User: The target is a histidine kinase from an Acidobacteriota bacterium, possibly just one domain.

Target: MISDRLEKLVEEMVDRGVQFDDAVREFEKRFIARVLGHCDGSLTKTADTLGMHRNTLTRKMGQYRIKRRAG

Starting minibinder: SIEDLVKKASDLLADAMEEAKKGNVLSIPDIKGVGLAFTITSFAALKEGKLSKKEVKEKMETLDEFLDLAVKVKLANQ

Modelled complex:
Amino acid sequence: MISDRLEKLVEEMVDRGVQFDDAVREFEKRFIARVLGHCDGSLTKTADTLGMHRNTLTRKMGQYRIKRRAG
Amino acid sequence: SIEDLVKKASDLLADAMEEAKKGNVLSIPDIKGVGLAFTITSFAALKEGKLSKKEVKEKMETLDEFLDLAVKVKLANQ
Repeated sequence: MISDRLEKLVEEMVDRGVQFDDAVREFEKRFIARVLGHCDGSLTKTADTLGMHRNTLTRKMGQYRIKRRAG
Repeated sequence: SIEDLVKKASDLLADAMEEAKKGNVLSIPDIKGVGLAFTITSFAALKEGKLSKKEVKEKMETLDEFLDLAVKVKLANQ
């Protein structure tokens, strides 16, 4: 269904040689910020939801200048 | 073409958004993958001159709406 369509789309993107460096950063920044917001700023819950270690999350938040409280 | 990829990514995100509106839980990999494909194709189209900066800004607003809804539904079902 969604996952099958996604796999086909990704294959087409790879076949077309789509470049994604800046897009990956922009997406990850937004995704971390949205999950963090829904987790009420909890770093532990955010890291668990994203499937990453808390130390990795903290490093990426520093890199992207994401604050625990979006305001 | 990049336009075809943009359309396919947009259609997929819209369908995933409809699933989330129904309360159907998308996995984190699916949320990430759908959102990432949408973002990548939007930026690639910008670089090729097929989308304007304004159009990409609008697409990023759509991405934010999708992420908000899909993440909300995922977390509500924990």

Advisor: The structures and binding effects discussed here, however plausible, are predictions rather than measurements.

User: The first candidate carries L36E and I40T. Binder L36 touches target V24 and F27, and I40 touches M13, V18, F20 and A23. Is it a worse binder than the start?

Advisor: No, it is predicted to bind better and becomes the incumbent. E36 keeps F27, while T40 loses only V18. These helix 2 sites apparently tolerate polar side chains, but the contacts don't explain the gain, and neither mutation can claim it alone.

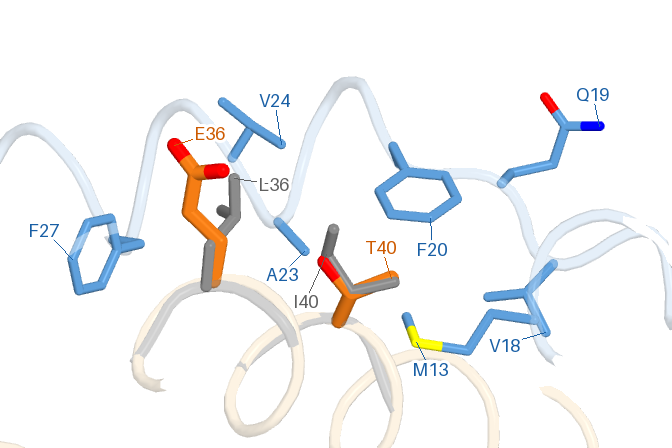
L36E and I40T near target M13, F20, A23 and F27, with old side chains gray, new ones orange and target residues blue. Throughout, dashed lines are the polar contacts of just the one model drawn; the text goes by what most predictions agree on, which may be fewer bonds.

User: Next are K8R and L12M in helix 1. Binder K8 forms a salt bridge with target E12, and L12 touches I2, R5 and L6. Is this variant worse than the incumbent?

Advisor: No, their predicted binding is comparable, so the incumbent stays. R8 keeps the bridge and reaches target L9, while M12 loses I2. Preserving charge and hydrophobicity probably limits the effect.

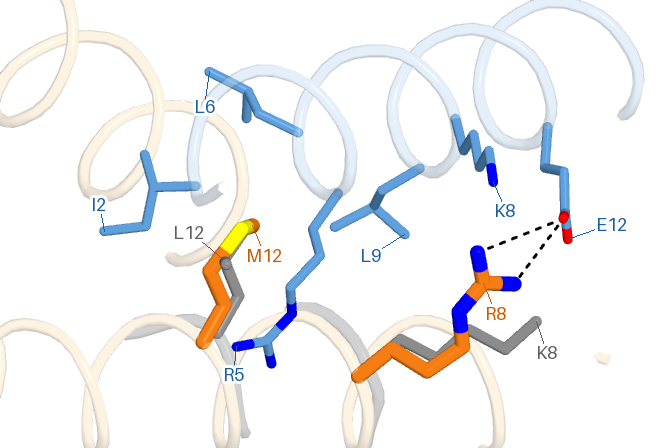
K8R and L12M beside target I2, R5, L6, L9 and E12.

User: Binder L12 has those same partners, and A37 touches target M13. Are L12V and A37S likely to strengthen binding?

Advisor: No, they are probably neutral. The shorter V12 retains only target R5, while S37 adds L9, so loss and gain may cancel.

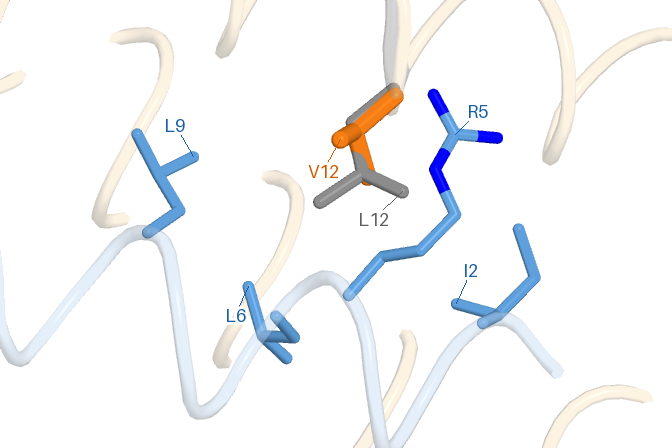
L12V beside target I2, R5, L6 and L9.

User: Binder A16 grazes target I2, and I28 rests against F31 and T49. Is binding impaired by A16W with I28L?

Advisor: No, it is predicted to be preserved. W16 only brushes target S3 and L6, so its ring probably buries little. L28 keeps F31 and trades T49 for L50.

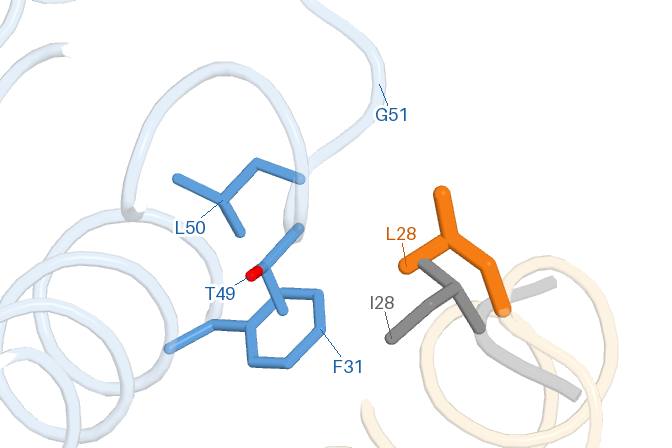
I28L near target F31, T49 and L50.

User: Binder E36 lies against target F27. Does E36Q make a worse binder?

Advisor: No, modelled binding is about the same. Q36 adds target V24 and a hydrogen bond to the A23 backbone, to no clear benefit. The negative charge here seems dispensable.

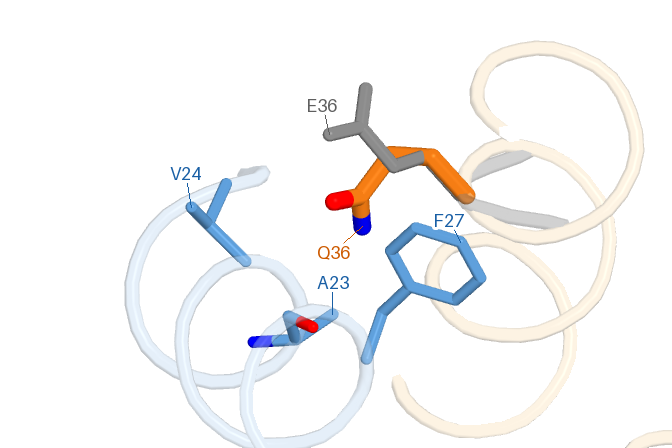
E36Q beside target A23, V24 and F27.

User: Binder A9 skims target L9, and V71 contacts F31, V35 and H38. Is the A9I and V71I variant worse than the incumbent?

Advisor: No, they are comparable in the predictions. I9 settles against target L9 and I71 adds R34, but binder K72 loses H38. The extra bulk may merely redistribute packing.

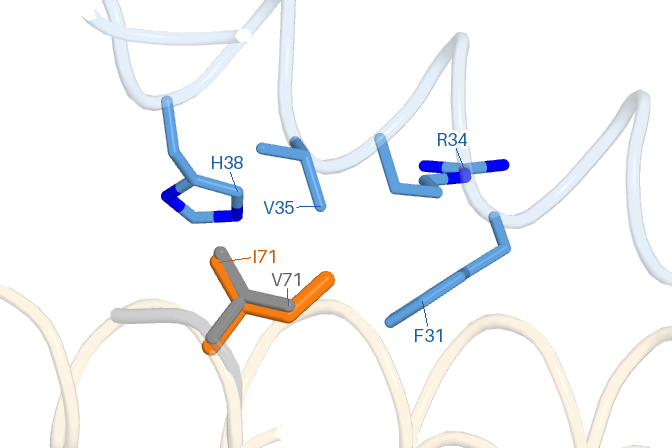
V71I among target F31, R34, V35 and H38.

User: Binder E48 forms a salt bridge with target R16. Is E48Q likely to strengthen binding?

Advisor: No, it is probably neutral. Q48 has no lasting target contact, suggesting the bridge contributes little, as is common when water competes for the charges.

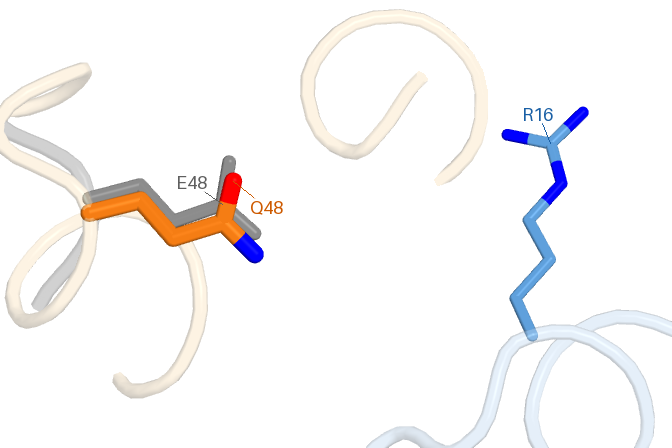
E48Q near target R16.

User: Binder T39 touches target A23 and F27, while L75 touches H38 and T49. Is binding impaired by T39F with L75H?

Advisor: Yes, it is predicted to be impaired, and both are dropped. F39 adds target E26 and H75 hydrogen-bonds to T49, but binder F43 loses A23 and E26, and M60 loses R30. The new phenyl ring may displace its neighbours, though L75H could also be responsible.

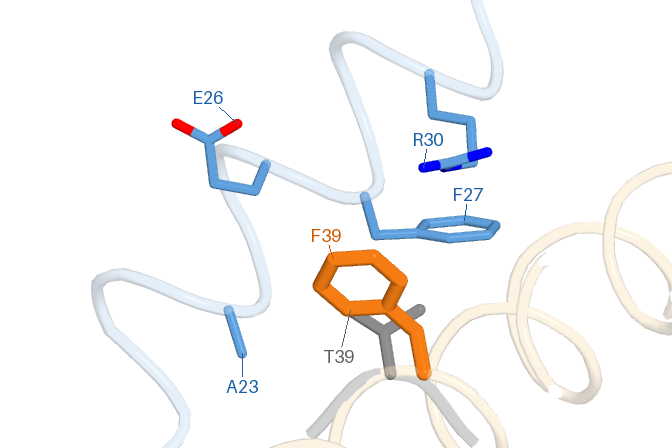
T39F near target A23, E26, F27 and R30.

User: Back to binder K8 and its bridge to target E12: does K8L make a worse binder?

Advisor: No, computed binding is about the same. L8 gives up the bridge and leans on target L9, so hydrophobic contact may substitute for the charge pair.

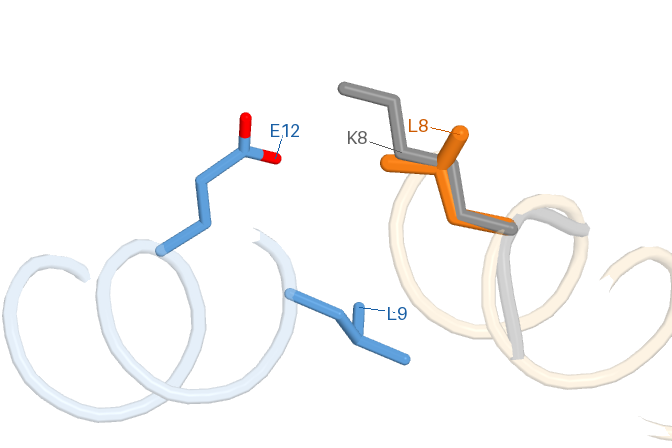
K8L beside target L9 and E12.

User: Binder A9 still just skims target L9. Is the A9Y variant worse than the incumbent?

Advisor: Yes, it is predicted to be worse. Y9 meets target L9 and M13 and hydrogen-bonds to the backbone of L9 and V10. However, binder T40 loses A23, and D64 loses its salt bridge to R34. Isoleucine was tolerated here in a pair, so the larger ring may shift the binder's seating.

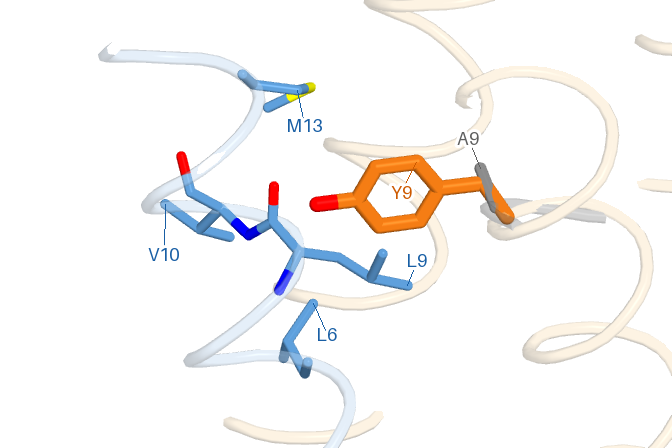
A9Y near target L6, L9, V10 and M13.

User: Binder D11 has only a glancing contact with target R5. Is D11L likely to strengthen binding?

Advisor: No, it is probably neutral. L11 stays just as marginal, presumably too far out for its chemistry to matter.

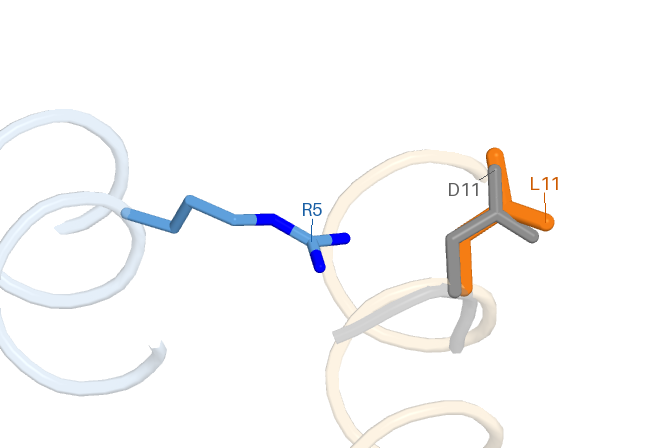
D11L near target R5.

User: Binder K74, in helix 3, has no persistent target partner. Is binding impaired by K74I?

Advisor: Not at all; predicted binding is enhanced, making this the incumbent. I74 only grazes target T49, but binder L75 gains C39, E36 gains V24, and D68 gains packing against R34 while losing a backbone hydrogen bond to H38. The benefit may be indirect, through better seating of this helix end.

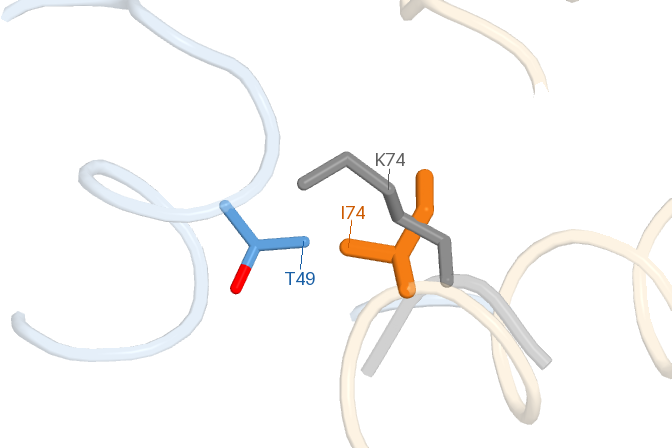
K74I near target T49.

User: Binder L67 contacts target F27, R30, F31 and R34, while L75 contacts H38, C39 and T49. Do L67N and L75I make a worse binder?

Advisor: Yes, it is expected to bind worse, so the incumbent stays. N67 loses target F27 and R30, and I75 keeps only H38. Asparagine probably suits the aromatic patch poorly, and isoleucine branches closer to the backbone than leucine, perhaps limiting its reach. Their effects can't be separated.

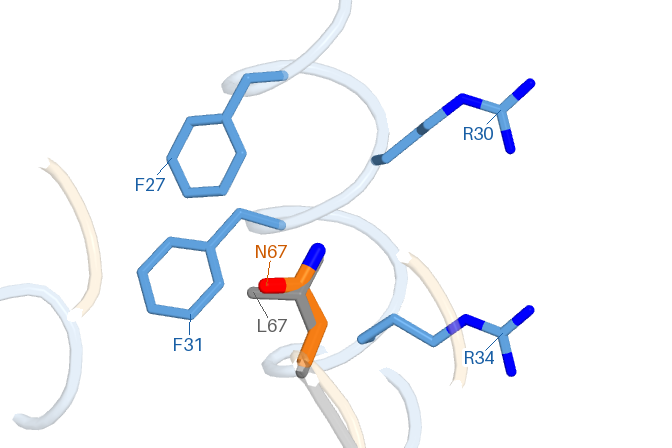
L67N among target F27, R30, F31 and R34.

User: Binder K32 lies along target F27 and F31, and M60 touches R30. Is the K32F and M60I variant worse than the incumbent?

Advisor: Yes, far worse by prediction. Both new residues keep the same partners, so the contacts don't explain it. Flexible, unbranched chains may fit here better than a ring or a branch, but either mutation could dominate.

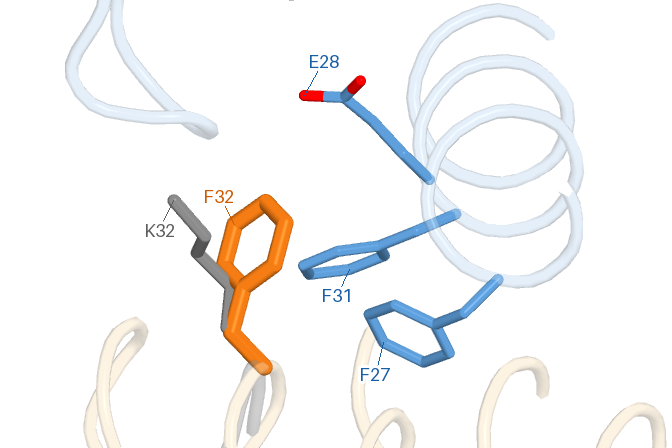
K32F near target F27, E28 and F31.

User: Binder T41 touches target M13. Is T41I likely to strengthen binding?

Advisor: No, it is probably neutral. I41 keeps target M13 and adds L9. Both side chains branch at the same carbon, so they may fill the space similarly.

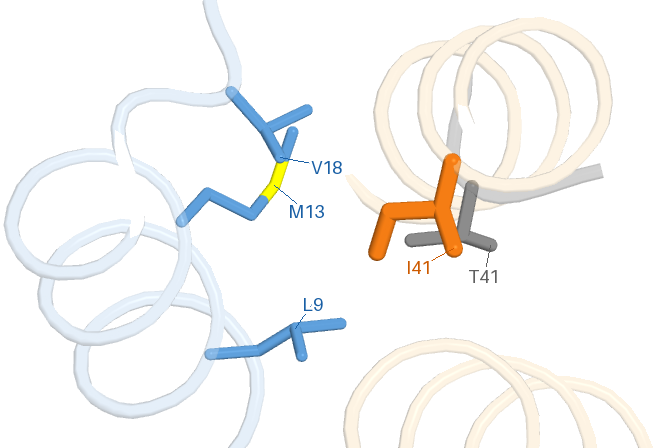
T41I near target L9, M13 and V18.

User: Binder D15 forms a salt bridge with target R5, and D30 touches I2 and S3. Is binding impaired by D15E with D30L?

Advisor: Not at all; it is predicted to be enhanced, and this candidate becomes the incumbent. The longer E15 keeps the bridge and reaches target I2. L30 keeps both partners, replacing a charge with a hydrophobic group beside I2. Better burial of I2 is a plausible shared explanation.

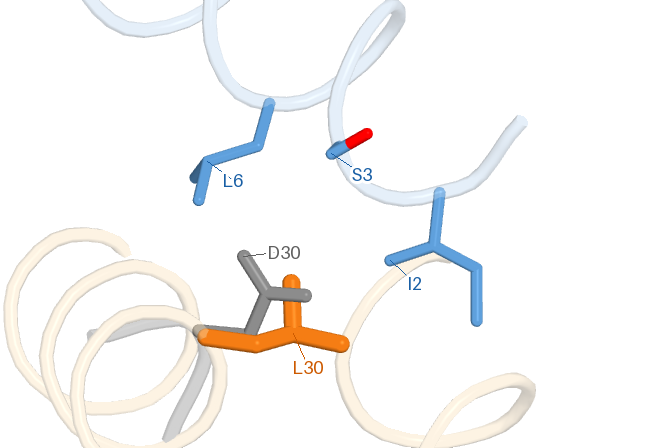
D30L beside target I2, S3 and L6.

User: Which design is best overall, and what does this target want?

Advisor: The best carries D15E, D30L, L36E, I40T and K74I. It is predicted to bind far better than the start, with a confidently modelled interface.

Its sequence: SIEDLVKKASDLLAEAMEEAKKGNVLSIPLIKGVGEAFTTTSFAALKEGKLSKKEVKEKMETLDEFLDLAVKVILANQ

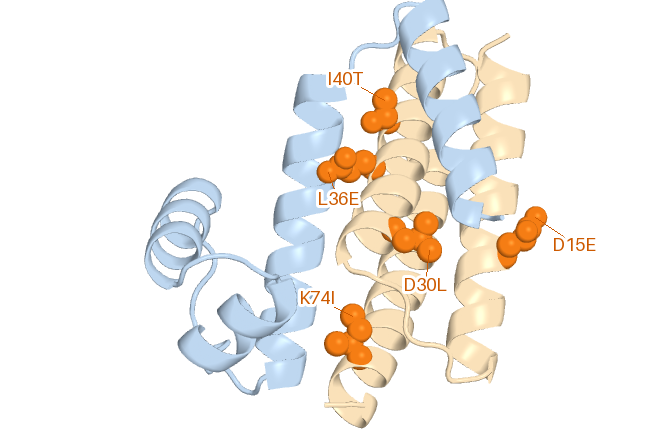
The final complex, with the target pale blue, the binder pale orange and the changed side chains as orange spheres.

The predictions favor aliphatic cover for target F27 and F31, supplied by binder I28, I31, L63, L67 and the stem of K32. Binder V71 and L75 continue this toward target V35, H38 and C39, with isoleucine preferred over lysine at 74. Around target I2, they favor binder E15 with L30, while L5, L12, A37 and T41 line the neighbouring L6, L9 and M13 surface. Polar residues work at binder 36 and 40.

Binder acids E15, D64 and D68 pair with target R5, R30 and R34, although the bridges from binder 8 and 48 appear optional. The predictions argue against tyrosine at binder 9 and the pairs T39F with L75H, L67N with L75I, and especially K32F with M60I. Extra bulk or hydrogen bonds alone are not enough, particularly when existing packing is disturbed.